Researcher: The target is an MmcQ/YjbR family DNA-binding protein from Pedobacter.

Target sequence: MVNFETFRNFALALPEVKEAPHHQKTAFKVKGKIFATFNHEANRCCLKFNLVDQDVFSRLFPNVVYAVPNKFGGHGWTLVQYTHIQADILKDLLHVAYCHVAPPKLSALVIAHNLA

Starting binder, a minibinder: MRSSSSLERRKKIFIAYLEILKEYLREAKKKSGKESKKIRKQAKESFTRFRKRREFLIINQKKKKQ

Predicted complex (target, then binder):
């Protein structure tokens, strides 16, 4: 089961990720842009995908992965109920979100390393 | 199916992910317009990124054997 410590370790293992407080959540940023947040008061995290990946993952994980139900959902912000998803799958989703947000040089490191 | 439960589930998810991306690319070719072009571009970005992953190489090796 994924908890905050596991999620945080997955995120901080990615190149140049910085952790920051974000209201009642923890945000993870690369080059100043948030790609993931963890909600300490709910069993959800939020990941930023392009709209195609958002739709695909929502189809693959019905009722577990879904767009945020507001205008931010239309910008790719996607909720994941992390207690209902396997840890290695959540790690994969987190990497996809990172690569969507990160500059190409950093994304390439993660893709090559997917590595290690 | 003890040895394969986690690994095989992950592989099945990646196979399904890839097939849906391919469908996006096929369907986007049939349409024109600004929104269709944006969706096609995003699908291509995702496909290109996924093609470089070790999991994609493993899937393709098995497809070639069949």
């Amino acid at each position: 089961m994924v908890n905050f410590e596991t999620f945080r370790n997955f995120a901080l293992a990615l190149p140049e990720v910085k952790e920051a407080p974000h209201h009642q959540k923890t945000a993870f940023k690369v080059k100043g842009k948030i790609f993931a947040t963890f909600n300490h008061e709910a069993n959800r995290c939020c990941l930023k995908f392009n709209l195609v990946d958002q739709d695909v993952f929502s189809r693959l994980f019905p009722n577990v992965v879904y767009a945020v139900p507001n205008k931010f959902g239309g910008h790719g912000w996607t909720l994941v109920q992390y207690t209902h998803i396997q840890a290695d799958i959540l790690k994969d989703l987190l990497h996809v979100a990172y690569c969507h947000v990160a500059p190409p040089k950093l994304s390439a490191l993660v893709i090559a390393h997917n590595l290690a | 199916m003890r040895s394969s439960s986690s690994l095989e589930r992950r592989k099945k998810i990646f196979i399904a992910y890839l097939e849906i991306l391919k469908e996006y690319l096929r369907e986007a070719k049939k349409k024109s317009g600004k929104e269709s072009k944006k969706i096609r571009k995003q699908a291509k970005e995702s496909f290109t990124r996924f093609r470089k992953r070790r999991e994609f190489l493993i899937i393709n090796q098995k497809k070639k054997k069949q």

Structures and outcomes alike are a structure predictor's computed estimates, and no experiment has checked them.

Take Q42N/R53V, both on the binder's second helix. In the starting design, which is the incumbent for now, Q42 packs on target N50 and V52, with hydrogen bonds to N50 and to the backbone of L51. R53 forms a salt bridge with target D92. Would this mutant be preferred over the incumbent for engaging the target?

Modeller: No, the incumbent is predicted to bind better, so it stays. N42 still packs on N50 and V52 but loses both hydrogen bonds, and V53 only grazes N114 and L115. Valine has no charge to offer D92, which may be part of the cost, though the two changes can't be separated here.

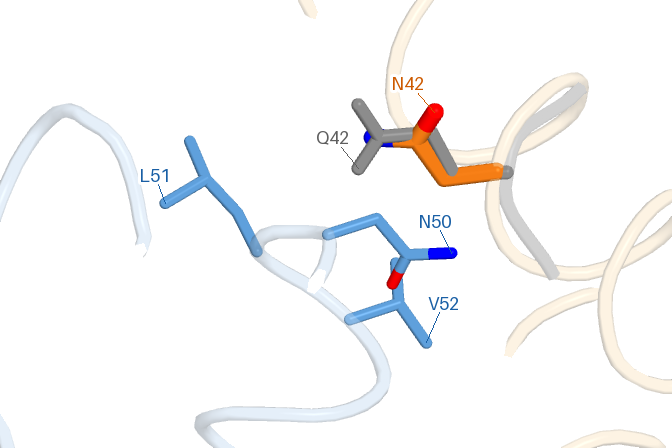
Close-up of Q42N, with the old side chain in gray, the new one in orange and target residues N50, L51 and V52 in blue. Only one of the repeated predictions is pictured each time, with dashes for its possible hydrogen bonds; only those that persist from model to model count as bonds in the text.

Researcher: Y17Q/K38L. On helix 1, Y17 hydrogen-bonds to target D53 and packs on D53, V56 and F57. K38, on helix 2, just brushes L51. How does this mutant stack up against the incumbent on binding?

Modeller: Behind it, by prediction; the incumbent stays. Q17 still packs on V56 and F57 and adds L60, but its hydrogen bond to D53 is gone, and L38 has no steady contact. Glutamine lacks tyrosine's aromatic ring, a likely loss on such a greasy patch, though K38L came along with it.

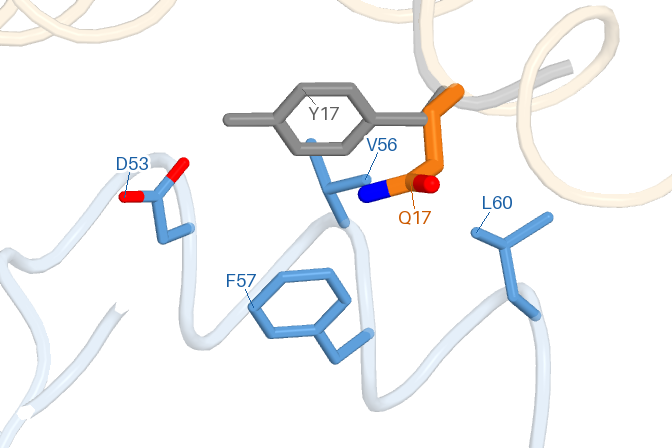
Close-up of Y17Q beside target residues D53, V56, F57 and L60.

Researcher: Now Q42T by itself. The claim is that this mutant binds better than the incumbent, in which Q42 has the N50 and V52 packing and the hydrogen bonds to N50 and L51. Agree or disagree?

Modeller: Disagree; it is predicted to bind worse, and the incumbent is unchanged. T42 keeps the packing on N50 and V52 but makes neither hydrogen bond. Threonine's shorter side chain probably can't replace what glutamine does at L51. Elsewhere, R9 trades a hydrogen bond with Q86 for a salt bridge with D88, which evidently doesn't make up the difference.

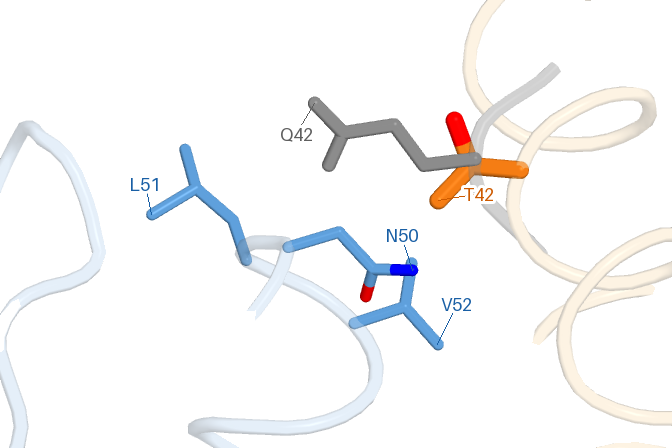
Close-up of Q42T beside target residues N50, L51 and V52.

Researcher: I13F/Y24I, both on helix 1. I13 packs on target F61 and I89. Y24 packs on V52, D55 and V56 and hydrogen-bonds to D55. Does this pair affect how the binder binds the target?

Modeller: It seems to: binding is predicted to improve, and this mutant becomes the incumbent. F13 now packs on F57, L60, F61, I89, D92 and L93, while I24 packs on D55, V56 and R59 without the hydrogen bond. The larger, aromatic F13 probably fills more of the oily surface, but the pair was only judged together.

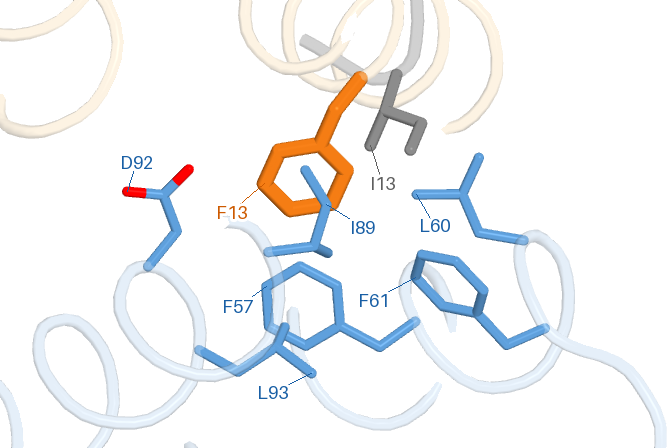
Close-up of I13F beside target residues F57, L60, F61, I89, D92 and L93.

Researcher: R49L, on helix 2. R49 has a salt bridge with target D53 and packs on C99 and I111. Would this mutant be preferred over the incumbent?

Modeller: Neither is predicted to bind better, so the incumbent stays. L49 keeps only the packing on C99, while L57 picks up L115. The salt bridge with D53 appears to be worth little here, perhaps because leucine's greasy side chain suits C99 well enough.

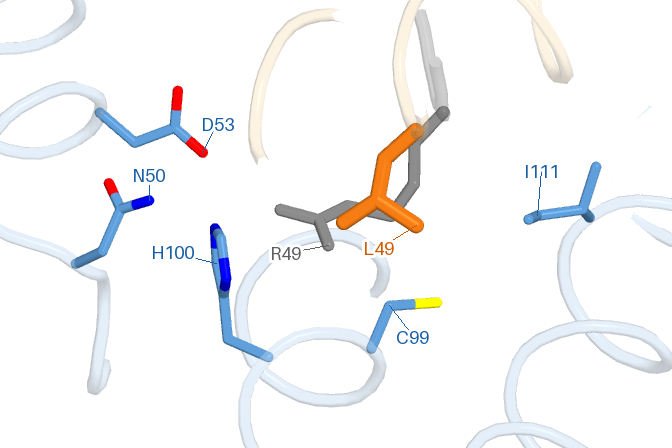
Close-up of R49L beside target residues N50, D53, C99, H100 and I111.

Researcher: L21I/F56A. L21, on helix 1, packs on target V56. F56, on helix 2, packs on L115 and A116. How does this mutant compare with the incumbent on binding?

Modeller: Ahead of it, by prediction, so it takes over as the incumbent. I21 still packs on V56, while A56 makes only marginal contact with I111 and A112. The R49 salt bridge with D53 disappears too. The contacts don't explain the gain, and nothing here says which change brings it.

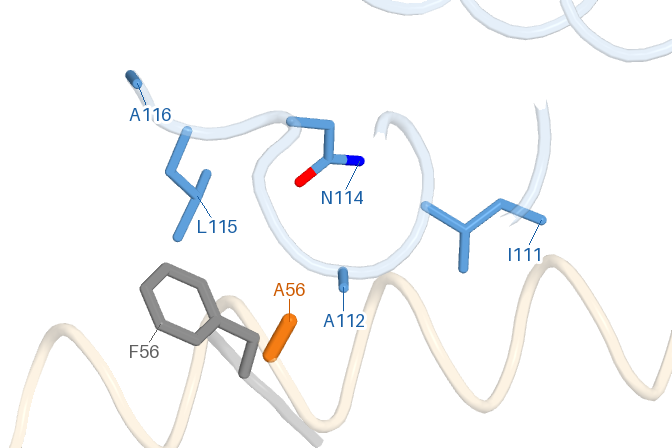
Close-up of F56A beside target residues I111, A112, N114, L115 and A116.

Researcher: R53Q. In the incumbent, R53 packs on target H95, V96 and I111. Claim: this mutant is the better binder. Agree or disagree?

Modeller: Disagree; the prediction is weaker binding, and the incumbent holds. Q53 has only slight contact with H95 and I111, and none with V96. Glutamine is shorter than arginine and probably covers less of this patch.

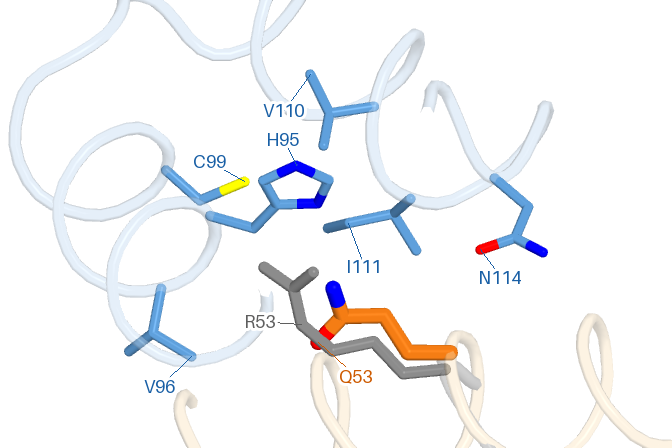
Close-up of R53Q beside target residues H95, V96, C99, V110, I111 and N114.

Researcher: R9M/I39F. R9, on helix 1, packs on target Q86 and I89 and has a salt bridge with D88. I39, on helix 2, is only marginally in touch with V52. Does the pair change binding?

Modeller: It seems to: binding is predicted to weaken, so the incumbent remains. M9 packs on Q86 alone, while F39 does gain packing on V52. Methionine carries no charge for D88, a plausible cost that the gain at V52 doesn't cover.

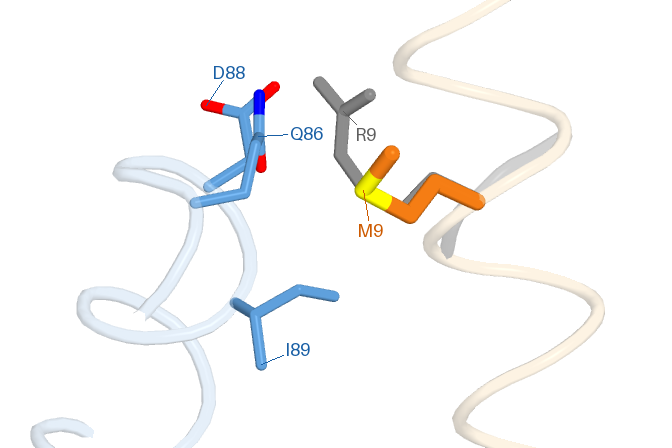
Close-up of R9M beside target residues Q86, D88 and I89.

Researcher: I21E/I24A, both on helix 1. I21 packs on target V56, and I24 packs on D55 and R59. Would this mutant be preferred over the incumbent?

Modeller: No. The incumbent is predicted to bind far better, and it stays. E21 now hardly meets V52 and V56, and A24 hardly meets D55 and V56. A charged side chain facing valines and a much smaller one next to it would both be expected to hurt, but their shares can't be split.

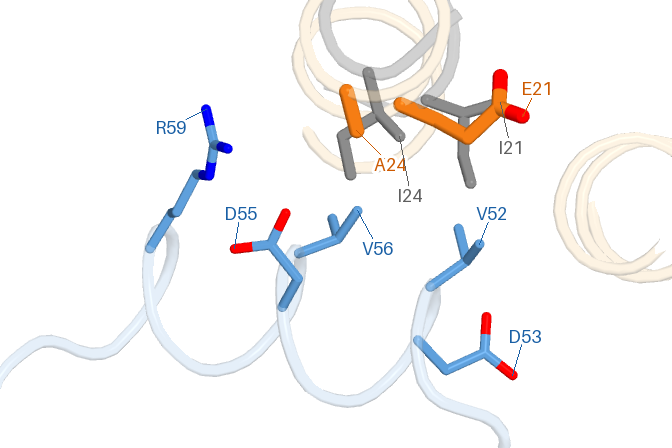
Close-up of I21E and I24A beside target residues V52, D53, D55, V56 and R59.

Researcher: R9S/R53T. R9 has its salt bridge with target D88 and packs on Q86 and I89; R53 packs on H95, V96 and I111. How does this mutant stack up?

Modeller: Behind the incumbent, by prediction, so nothing is carried forward. S9 has a hydrogen bond to Q86 but no longer reaches D88 or I89, and T53 makes only faint contact with I111 and N114. Both replacements are small and uncharged, which likely leaves the target surface less covered at both ends.

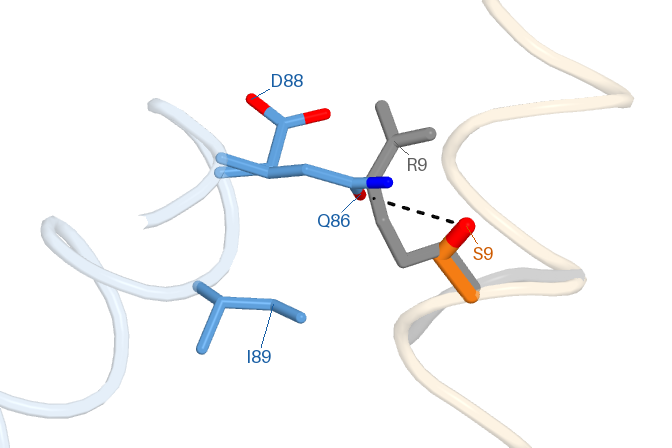
Close-up of R9S beside target residues Q86, D88 and I89.

Researcher: R49L/R53Q. In the incumbent, R49 hydrogen-bonds to the backbone of target C99 and packs on I111, and R53 packs on H95, V96 and I111. Agree or disagree that this mutant binds better?

Modeller: Disagree; it is predicted to bind worse, and the incumbent stands. L49 packs on C99 and I111, but Q53 is barely in contact with V96 and I111. R49L alone came out level earlier and R53Q alone came out worse, so the loss at 53 is the likelier cause.

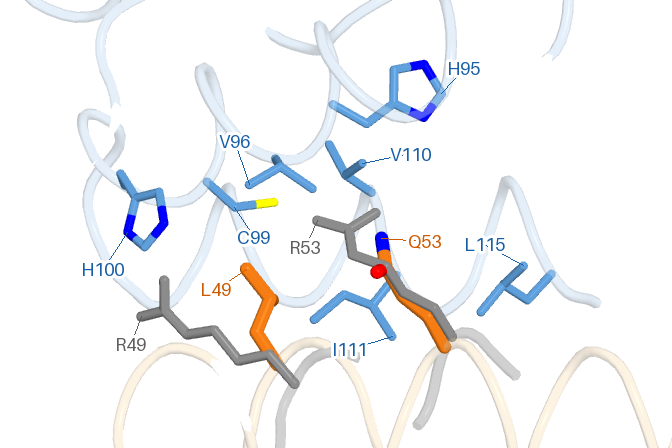
Close-up of R49L and R53Q beside target residues H95, V96, C99, H100, V110, I111 and L115.

Researcher: R49Y/R53L, at the same two positions, with the same incumbent contacts: R49 on target C99 and I111, R53 on H95, V96 and I111. Does this affect binding?

Modeller: It seems to, for the worse, by prediction; the incumbent is kept. Y49 packs on V96, C99 and I111, more than R49 did, but L53 packs only on N114. The added aromatic contact doesn't rescue the mutant, perhaps because leucine is too short to replace arginine at 53.

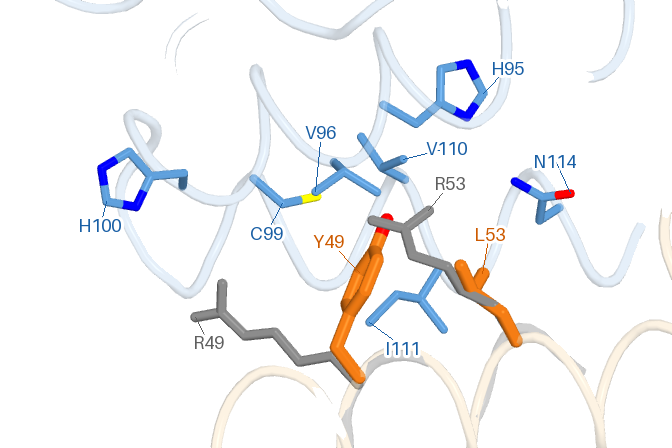
Close-up of R49Y and R53L beside target residues H95, V96, C99, H100, V110, I111 and N114.

Researcher: R10Q/K52L. R10, on helix 1, packs on target D88 and forms a salt bridge with D92. K52, on helix 2, packs on I111. Is this mutant preferred over the incumbent?

Modeller: No, the incumbent is predicted to bind better and stays. Q10 keeps a hydrogen bond to D92, and L52 still packs on I111. R53 even forms a salt bridge with D92. Losing the positive charge at 10, beside two acidic residues, is the likeliest problem, though K52L isn't cleared.

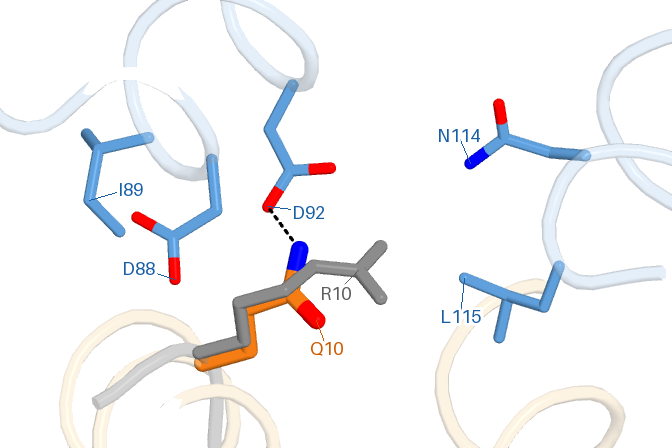
Close-up of R10Q beside target residues D88, I89, D92, N114 and L115.

Researcher: I20V, on helix 1. I20 packs on target V56, R59 and L60. How does this mutant compare with the incumbent?

Modeller: Roughly level, by prediction, so the incumbent is unchanged. V20 packs on the same three residues. Valine is only slightly smaller and just as greasy, which probably explains the tie.

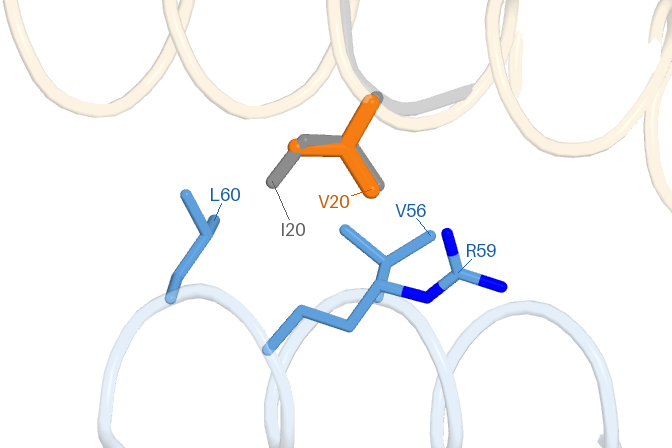
Close-up of I20V beside target residues V56, R59 and L60.

Researcher: E23I/L57I. E23, on helix 1, lies at the fringe of target R59, and L57, on helix 2, has no steady contact. Claim: this mutant binds better. Agree or disagree?

Modeller: Disagree; it is predicted to bind worse, and the incumbent stays. I23 still only skirts R59, and I57 only skirts D92. F14 loses its packing on D92 and Y17 its packing on D53. Swapping an acidic residue for a neutral one near R59 may hurt, but the direct contacts barely differ.

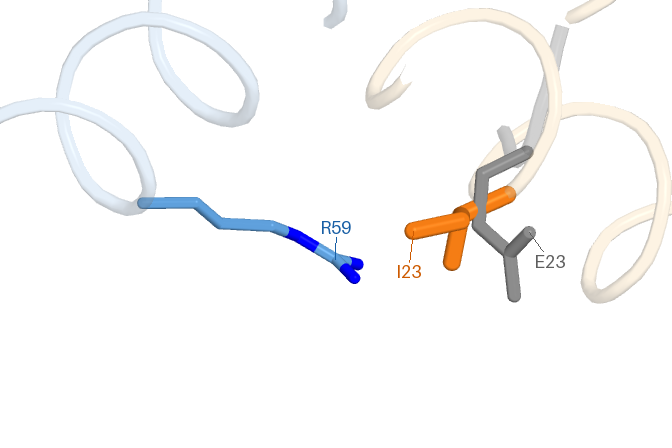
Close-up of E23I beside target residue R59.

Researcher: R10D/F13V, on helix 1. R10 has its salt bridge with target D92 and packs on D88. F13 packs on F57, L60, F61, I89 and D92. Does this pair affect binding?

Modeller: It seems to: binding is predicted to weaken, and the incumbent is retained. D10 has no steady contact, and V13 packs only on L60. R2 moves in with salt bridges to D88 and D92, without closing the gap. An acidic residue facing acidic ones, plus a smaller side chain at 13, are both likely costs.

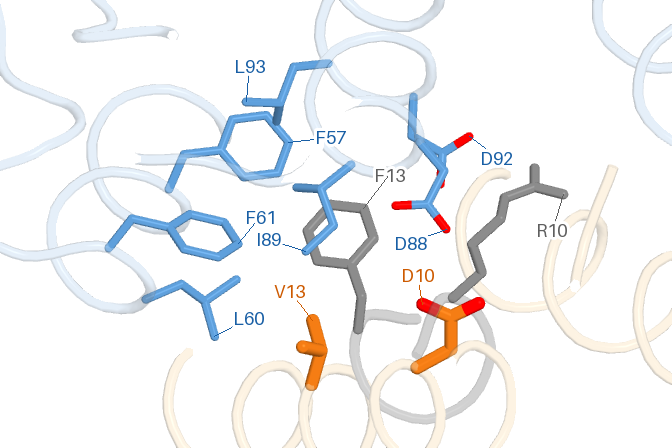
Close-up of R10D and F13V beside target residues F57, L60, F61, D88, I89, D92 and L93.

Researcher: R9K alone. R9 packs on target Q86 and I89 and has the salt bridge with D88. Would this mutant be preferred?

Modeller: No, the incumbent is predicted to bind better and remains. K9 hardly touches Q86 and I89, and the salt bridge with D88 is gone. The positive charge is still there, so charge alone seems not to be enough; arginine's larger side chain probably matters too.

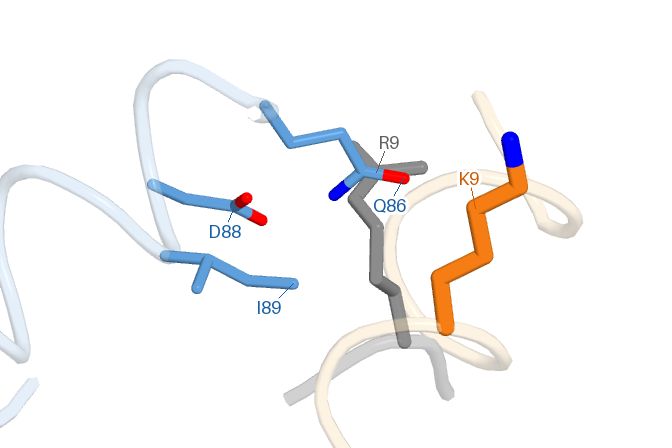
Close-up of R9K beside target residues Q86, D88 and I89.

Researcher: S46R, on helix 2. S46 hydrogen-bonds to target N50 and D53. How does this mutant stack up against the incumbent?

Modeller: Ahead of it, by prediction, and it becomes the incumbent. R46 packs on D53 and forms a salt bridge with it, giving up the hydrogen bond to N50. Pairing a positive charge with an acidic residue is the probable gain, and this change was made alone.

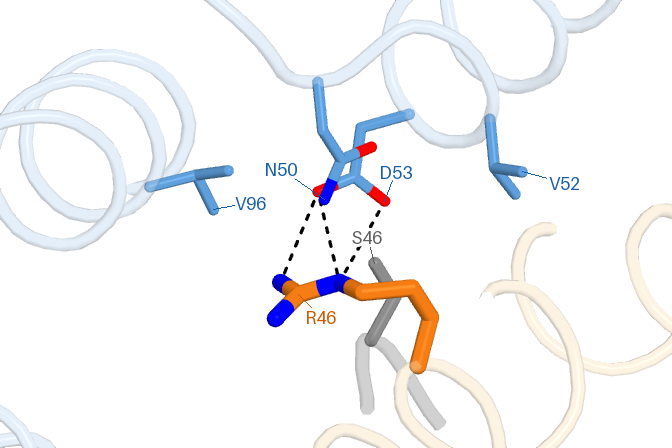
Close-up of S46R beside target residues N50, V52, D53 and V96.

Researcher: I20V/Q42T. I20 packs on target V56, R59 and L60. Q42 packs on N50 and V52 and hydrogen-bonds to the backbone of V52. Agree or disagree that this mutant binds better?

Modeller: Disagree; it is predicted to be about equal, so the incumbent stays. V20 keeps all its contacts, while T42 packs only on V52. Q42T alone looked worse in the starting design, so its cost may depend on the rest of the binder; the contacts don't settle why.

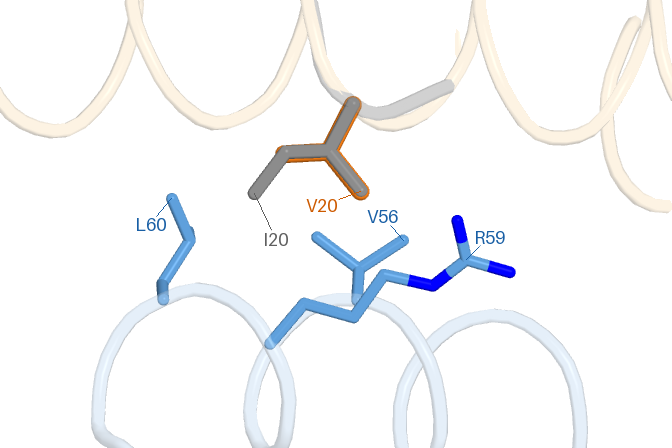
Close-up of I20V beside target residues V56, R59 and L60.

Researcher: Which design is the overall best?

Modeller: The S46R mutant, which carries I13F/Y24I/L21I/F56A/S46R relative to the start and is predicted to bind far better than it.

Final design: MRSSSSLERRKKFFIAYLEIIKEILREAKKKSGKESKKIRKQAKERFTRFRKRREALIINQKKKKQ

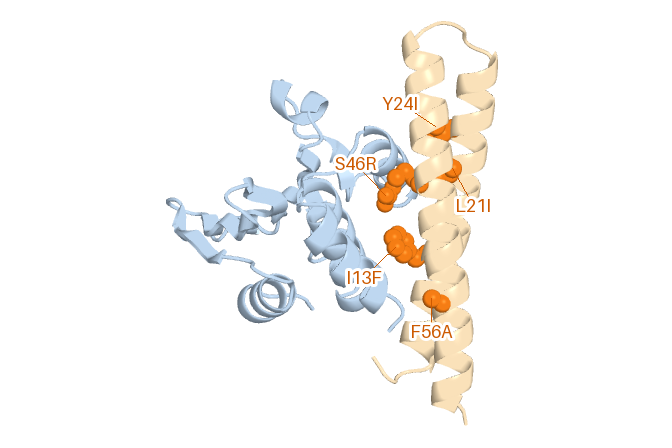
The whole final complex, with the target in pale blue, the binder in pale orange and the side chains that differ from the start as orange spheres.

Researcher: So what does this target want from a binder?

Modeller: The predictions favor a greasy stripe on helix 1, flanked by positive charge. Position 13 looks best with a large aromatic, packed among target F57, L60, F61, I89 and L93, though both changes there came in pairs. Positions 20, 21 and 24 lie along V56 and R59. Valine is as good as isoleucine at 20, but an acidic residue at 21 with alanine at 24 is the pairing to avoid most. Y17 seems worth keeping, on paired evidence.

Arginine is favored at 9, where even lysine falls short, and probably at 10, facing D88 and D92. On helix 2, arginine at 46 suits D53, and arginine at 53 outdoes every replacement tried, with glutamine the one tested alone. Position 49 is more forgiving, since leucine alone comes out level. Glutamine at 42 is the safer choice, with some doubt. The broad things to avoid are acidic side chains facing D88 and D92, and small ones where a long or bulky side chain covers the surface.